The surface covered by this minibinder lay on a Cyanovirin-N domain-containing protein from Podosporaceae. It comprised a leucine-rich N-terminal segment and a neighboring patch of strands and loops bearing tyrosines and arginines.

Target sequence: MQLSTLLVGALSLLAPGASAWSLTGYMDVQNCNVQSQSNYRIIEGASNLNSCFNFQQSMPGTSCRAYSNGGLNYGTCTSPGPAGPISVRARGTCRVYAEPNCQGTSKLVNHLQCAQLPGPMLIIPYQIVNSFTCTGK

Starting binder, 76 residues: DDDDEELEREVRALYPSLIKSKEGMGLLTKAAKAYRADPGSKKVTGTGNLMIAKYGLTPKQFVMLLALFLKYEAAQ

The two are predicted to dock like this:
Amino acid sequence: MQLSTLLVGALSLLAPGASAWSLTGYMDVQNCNVQSQSNYRIIEGASNLNSCFNFQQSMPGTSCRAYSNGGLNYGTCTSPGPAGPISVRARGTCRVYAEPNCQGTSKLVNHLQCAQLPGPMLIIPYQIVNSFTCTGK
Amino acid sequence: DDDDEELEREVRALYPSLIKSKEGMGLLTKAAKAYRADPGSKKVTGTGNLMIAKYGLTPKQFVMLLALFLKYEAAQ
């Protein structure tokens, strides 16, 4: 059975991008534990696009899609968007930062790794990501 | 062709982990049911997006995963 023949109706999921990296930002769940009502964003870039990007600002050169209701609804990201995510997953290698302009507490996010920045308390074990950089895998 | 074989190999390596997960199998079953009822429905796309986000899949990996699962179901 040919893949393309079986899944003609699902071709909208075949958005072939020449992206070298991506960062999925989960706006409302820890540990990338996306649920059917979760909001998340997928930001992608080419291998030579390694600059610092800030949430709540435009991200020139990137492709950004915003998802709500677990992915049932989606579109392009609005700019400026909402506050940054509380957990992230990378394709490629990314570093995420607590402050804008790639400043402050940071954490390396390896390929396919889910990560959170450390929070101020044991019961608040994360803080919002405000900026990031990525490189290709 | 060669890319499809490598993609299938990658997806088959993920399949055991997804099958052991009640949530993963539930989502895959839901996607398959939606696809058989209407291949172009937003339920297929929406469930696919959720699985992509939850399991770190690419869209191509999801499409291959669904194709393999539908093939498996047809053989039962």

All structures and effects on binding described here were computed, and none was checked by experiment. Each variant carried replacements in the binder and was compared with the parent sequence, meaning the best design up to that point.

## Variant 1: A53L+L66F

Ala53, in helix 3, sat against target Val34 and Tyr40, its backbone hydrogen-bonded to target Tyr26. Leu66, in helix 4, touched target Leu7. Relative to the parent sequence, A53L+L66F was predicted to bind far worse. The variant could not be placed reliably on the target. Leucine may have been too large for the alanine's niche, although the phenylalanine could also have contributed.

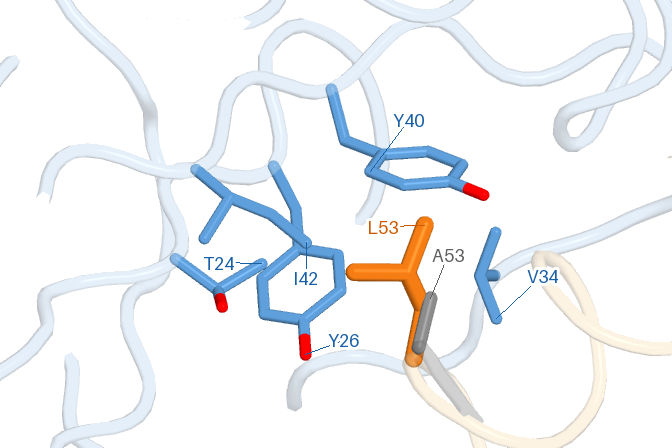
A53L laid onto the parent's pose near target Tyr26, Val34 and Tyr40, with the old side chain gray, the new one orange and target residues blue. The close-ups each come from a single predicted structure, whose polar contacts are dashed; the text follows the consensus of the predictions, so the two can differ.

## Variant 2: Y35M+L50W

Tyr35, in helix 2, leaned on target Leu6 and Leu7. Leu50, in helix 3, met target Val34 and Gly70, sharing a backbone hydrogen bond with the glycine. As I read the prediction, Y35M+L50W was a loss for binding. No dependable complex emerged. Losing one aromatic ring or squeezing in a larger one elsewhere could each have disturbed packing.

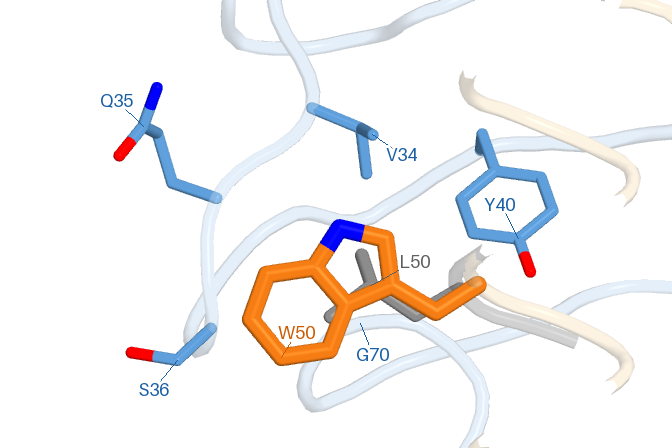
L50W beside target Val34, Tyr40 and Gly70.

## Variant 3: K54E+L66Y

Lys54, in helix 3, hydrogen-bonded to target Asn33 and the Val34 backbone, and through its own backbone to target Arg89. Leu66 rested on target Leu7. In the model, K54E+L66Y seemed to diminish affinity greatly, and the binder's placement became uncertain. Glutamate cannot donate hydrogen bonds as lysine does, and tyrosine brought a hydroxyl to a nonpolar contact, so either might have been responsible.

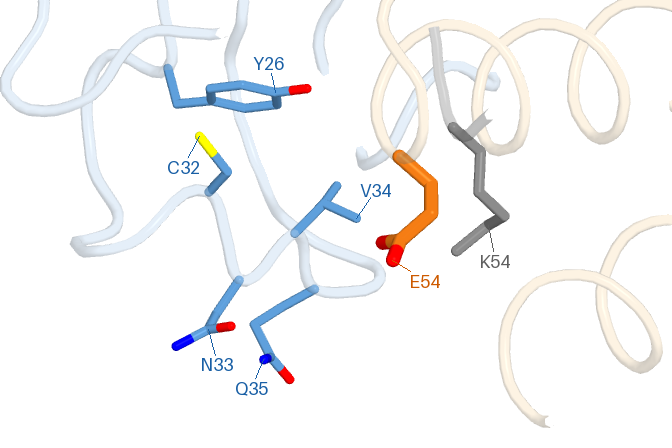
K54E beside target Asn33 and Val34.

## Variant 4: K42I+N49F

In helix 3, Lys42 only grazed target Leu72. Asn49 lay against target Tyr67 and Gly71, hydrogen-bonding to the Gly71 backbone and, through its own backbone, to target Tyr40. The computed verdict on K42I+N49F was sharply reduced binding. There was no trustworthy arrangement to inspect, but phenylalanine could not have supplied the asparagine's side-chain hydrogen bond, a plausible cost.

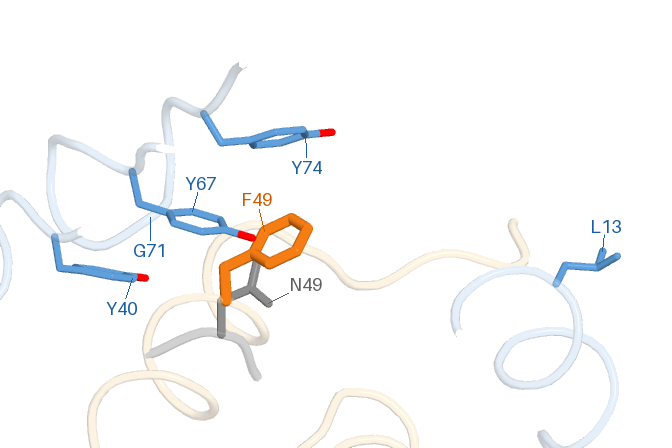
N49F among target Tyr40, Tyr67 and Gly71.

## Variant 5: N49S+A67W

This variant shortened Asn49, the partner of target Gly71, and enlarged Ala67, which touched target Leu6 from helix 4. N49S+A67W led to a large loss of predicted affinity, with no well-defined binding mode. Serine may have been too short to reach the target backbone, or tryptophan too bulky beside the leucine-rich segment.

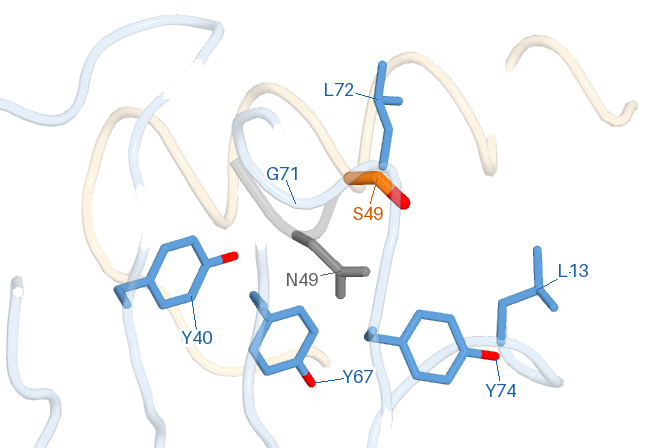
N49S near target Tyr40, Tyr67 and Gly71.

## Variant 6: V44G+N49H

Val44, in helix 3, had no persistent target contact, whereas Asn49 nestled against target Tyr67 and Gly71. The model output for V44G+N49H was severely impaired binding to the target. New contacts could not be assigned. Histidine may have fitted the amide's site poorly, and glycine may have loosened the helix.

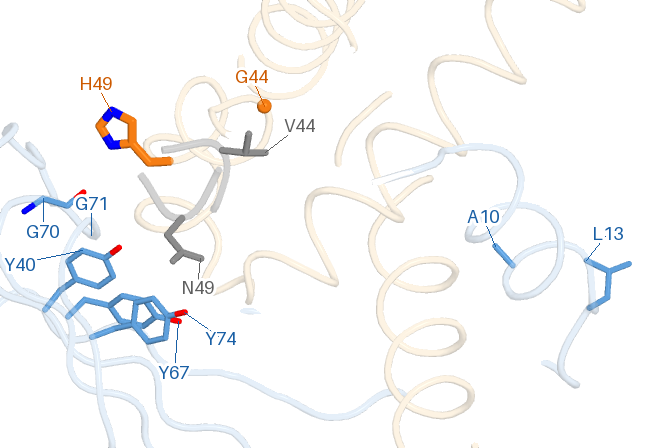
V44G and N49H with target Ala10, Leu13, Tyr67 and Gly71.

## Variant 7: G46A+G56N

Gly46, in helix 3, brushed target Gly70, Gly71 and Leu72. Gly56, in the following loop, made a backbone hydrogen bond to target Arg91. Relative to the parent sequence, G46A+G56N was expected to bind much more weakly, and its position on the target was unresolved. Glycine permits close approaches and unusual backbone turns, either of which might have been lost.

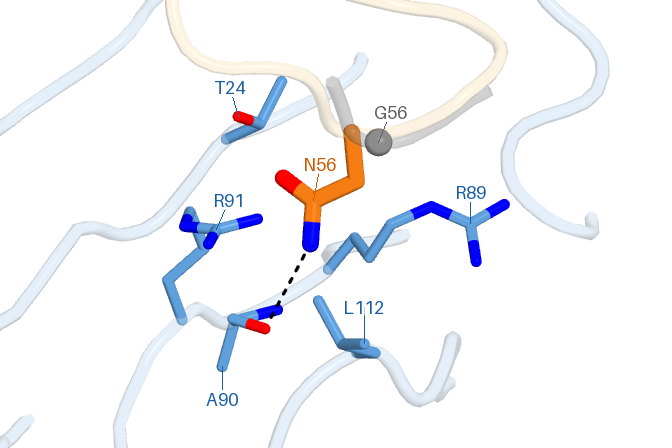
G56N near target Arg89 and Arg91.

## Variant 8: P59D+L70Y

In helix 4, Pro59 contacted target Leu13, while Leu70 skimmed target Leu6 and Leu7. To my eye, the modeled result for P59D+L70Y was a loss for binding. No convincing complex was obtained. A carboxylate beside a target leucine was probably unfavorable, though its effect was not separated from the tyrosine's.

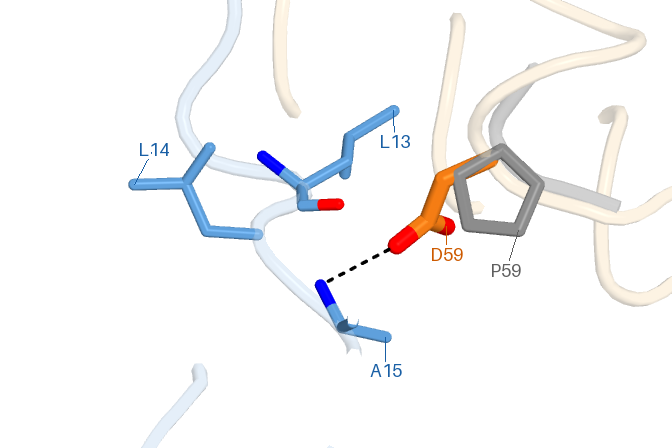
P59D beside target Leu13 and Leu14.

## Variant 9: T45L+L50M

Thr45, in helix 3, hydrogen-bonded to target Ser12 and touched target Leu13 and Tyr74. Leu50 lay on target Val34 and Gly70. T45L+L50M appeared to diminish predicted affinity steeply, leaving the binding geometry unclear. Both new side chains were nonpolar and faced largely nonpolar partners, so a mismatch in shape was one possible cause.

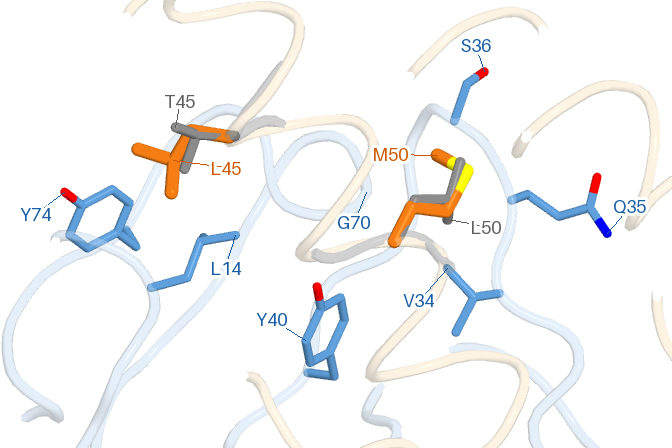
T45L and L50M with target Val34, Gly70 and Tyr74.

## Variant 10: L57A+L66I

Leu57, in the loop before helix 4, made only marginal contact with target Arg91, and Leu66 met target Leu7. The verdict of the prediction on L57A+L66I was greatly reduced binding, without a settled placement. Trimming Leu57 may have weakened the binder's own packing, or isoleucine may have suited helix 4 less well. The starting design remained the parent sequence.

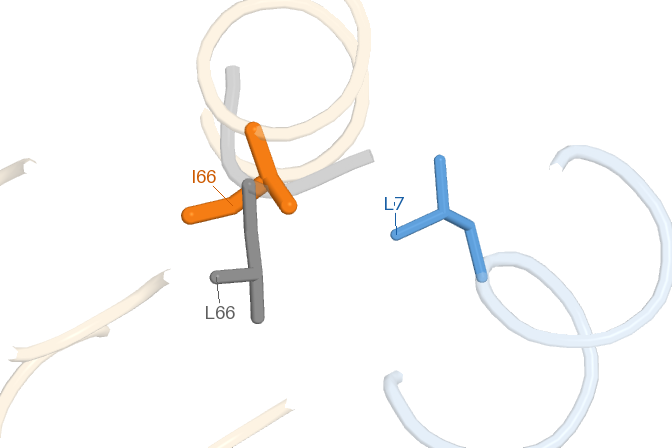
L66I beside target Leu7.

## Variant 11: L7E+T45I

The binder's Leu7, in helix 1, had no lasting contact with the target. Thr45 engaged target Ser12, Leu13 and Tyr74. L7E+T45I gave a large gain in predicted affinity and became the parent sequence.

Ile45 kept the contacts with target Leu13 and Tyr74 without the hydrogen bond, and Glu7 just reached target Arg91. Elsewhere, binder Glu6 formed a salt bridge with target Lys137, while binder Glu10 formed one with target Arg91 and hydrogen-bonded to target His111. Binder Lys54 lost its bond to the target Val34 backbone.

The extra negative charge may have drawn helix 1 toward this basic patch. Isoleucine, unlike the leucine tried earlier, also preserved threonine's branching at the beta carbon. Neither replacement was tested alone, so the credit could not be divided.

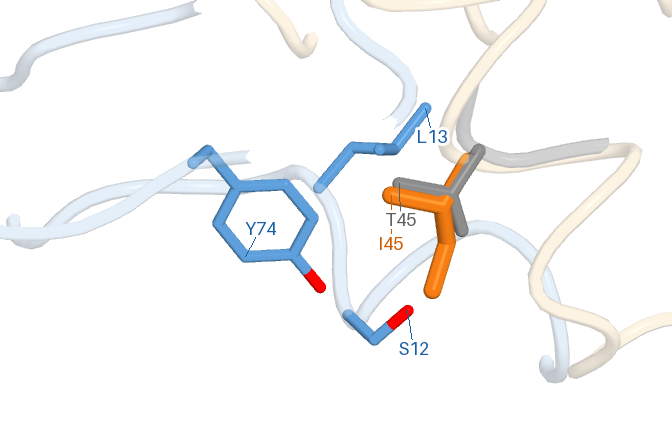
T45I with target Ser12, Leu13 and Tyr74.

## Variant 12: A53Y+A67L

In the new parent sequence, Ala53 still adjoined target Tyr26, Val34 and Tyr40, while Ala67 now touched target Leu3. For A53Y+A67L, the model returned heavily impaired binding and no reliable complex. As with the earlier enlargements of these alanines, crowding at one or both sites seemed likely.

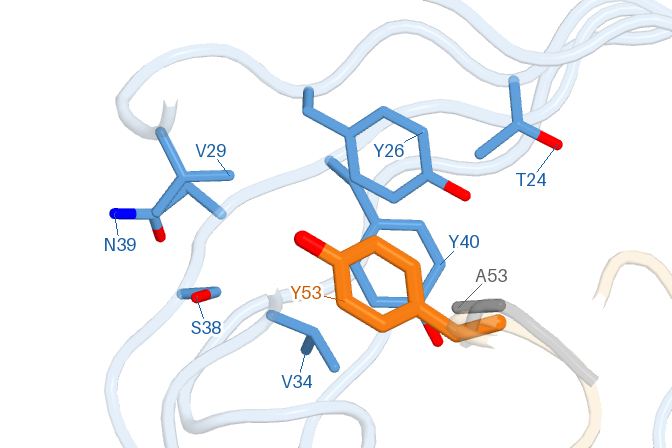
A53Y among target Tyr26, Val34 and Tyr40.

## Variant 13: E7I+K54R

Glu7 lay at the fringe of target Arg91. Lys54 touched target Val34, with a backbone hydrogen bond to target Arg89. Relative to the parent sequence, E7I+K54R was predicted to bind worse.

Ile7 had no steady partner. Arg54 retained the lysine's contacts and added a hydrogen bond to target Asn33, and binder Met64 reached target Met1. These additions did not explain the decline, which might have reflected the removal of negative charge from helix 1.

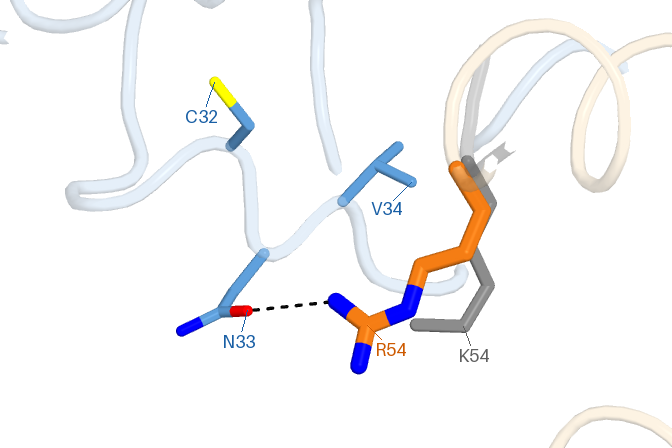
K54R beside target Asn33 and Val34.

## Variant 14: E10Q+L66A

Glu10 held a salt bridge to target Arg91 and a hydrogen bond to target His111. Leu66 had no consistent target contact in this parent sequence. As I saw it, E10Q+L66A was a major loss for predicted binding.

Gln10 only brushed target Arg91, His111 and Leu112, and Ala66 grazed target Leu7. The binder shifted, its Lys42 meeting target Leu72 and its Lys54 regaining the bond to the target Val34 backbone. Losing the salt bridge was a likely cause, although shrinking Leu66 could also have disturbed the binder's fold.

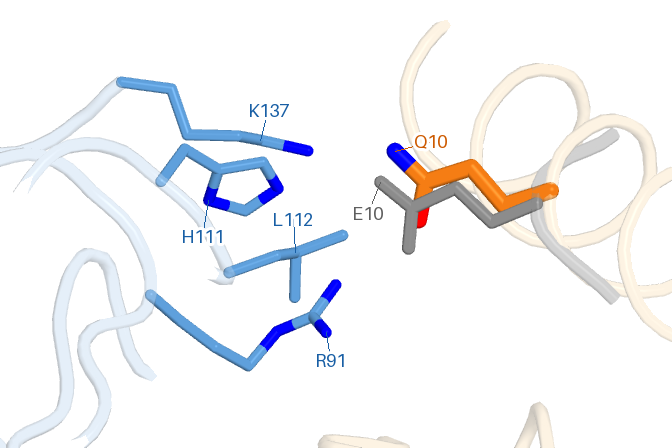
E10Q near target Arg91, His111 and Leu112.

## Variant 15: E6R+G40Q

Glu6 was paired with target Lys137, and Gly40, in a loop, lightly touched target Gly9. E6R+G40Q seemed to leave computed affinity roughly intact, and the parent sequence was kept.

Arg6 lost the salt bridge but lay along target Lys137 and hydrogen-bonded to target His111. Gln40 settled against target Gly9. Binder Tyr35 and Pro39 gained hydrogen bonds to the backbone of target Val8 and Ala10, respectively, and binder Val44 met target Leu11. These contacts may have offset the lost charge pair.

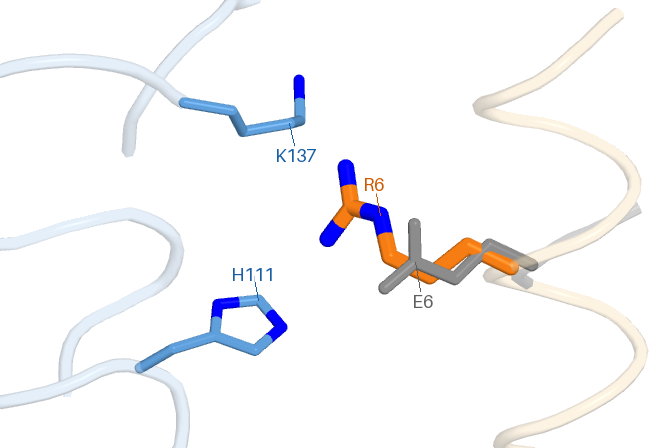
E6R with target His111 and Lys137.

## Variant 16: T58V+A67S

Thr58, in the loop before helix 4, rested against target Arg91, and Ala67 against target Leu3. T58V+A67S produced a gain in predicted affinity, and both replacements were kept.

Val58 still contacted target Arg91, whereas Ser67 scarcely reached target Leu3. The binder shifted, bringing its Tyr35 onto target Leu3 and breaking a hydrogen bond between its Gln61 and target Arg91. Valine may have better suited the nonpolar part of the arginine side chain, but the contacts gave no clear explanation.

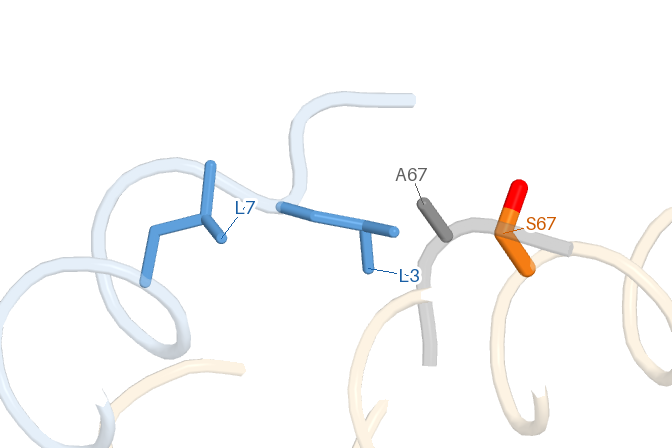
A67S near target Leu3 and Leu7.

## The resulting design and its interface

The best design overall carried L7E+T45I+T58V+A67S. It was predicted to bind far better than the starting design, with a confidently modeled interface.

Final sequence: DDDDEEEEREVRALYPSLIKSKEGMGLLTKAAKAYRADPGSKKVIGTGNLMIAKYGLVPKQFVMLLSLFLKYEAAQ

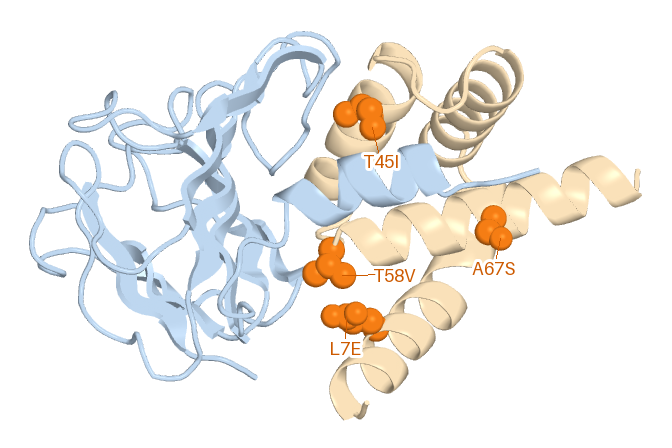
The whole final complex, with the target pale blue, the binder pale orange and side chains that differ from the start as orange spheres.

Because replacements always came in pairs, preferences at single positions remained inferences. The predictions favored a closely fitted helix 3: beta-branched Ile45 on target Tyr74, the Asn49 amide at target Gly71, Leu50 and Lys54 on target Val34, and a small Ala53 beside target Tyr40. They also favored an acidic helix 1, with Glu7 and Glu10 near target Arg91, although position 6 tolerated arginine in one pairing.

In the binder's loop, Gly56 and Val58 met the same target arginine, while binder Tyr35, Pro59, Val63 and Leu66 offered nonpolar surface to the target's N-terminal leucines. The predictions disfavored variants that put bulky residues at binder positions 53 or 67, replaced Asn49, Leu50, Lys54 or Leu66, gave up Gly46 and Gly56 together, put an acid at position 59, or removed the charge at positions 7 or 10.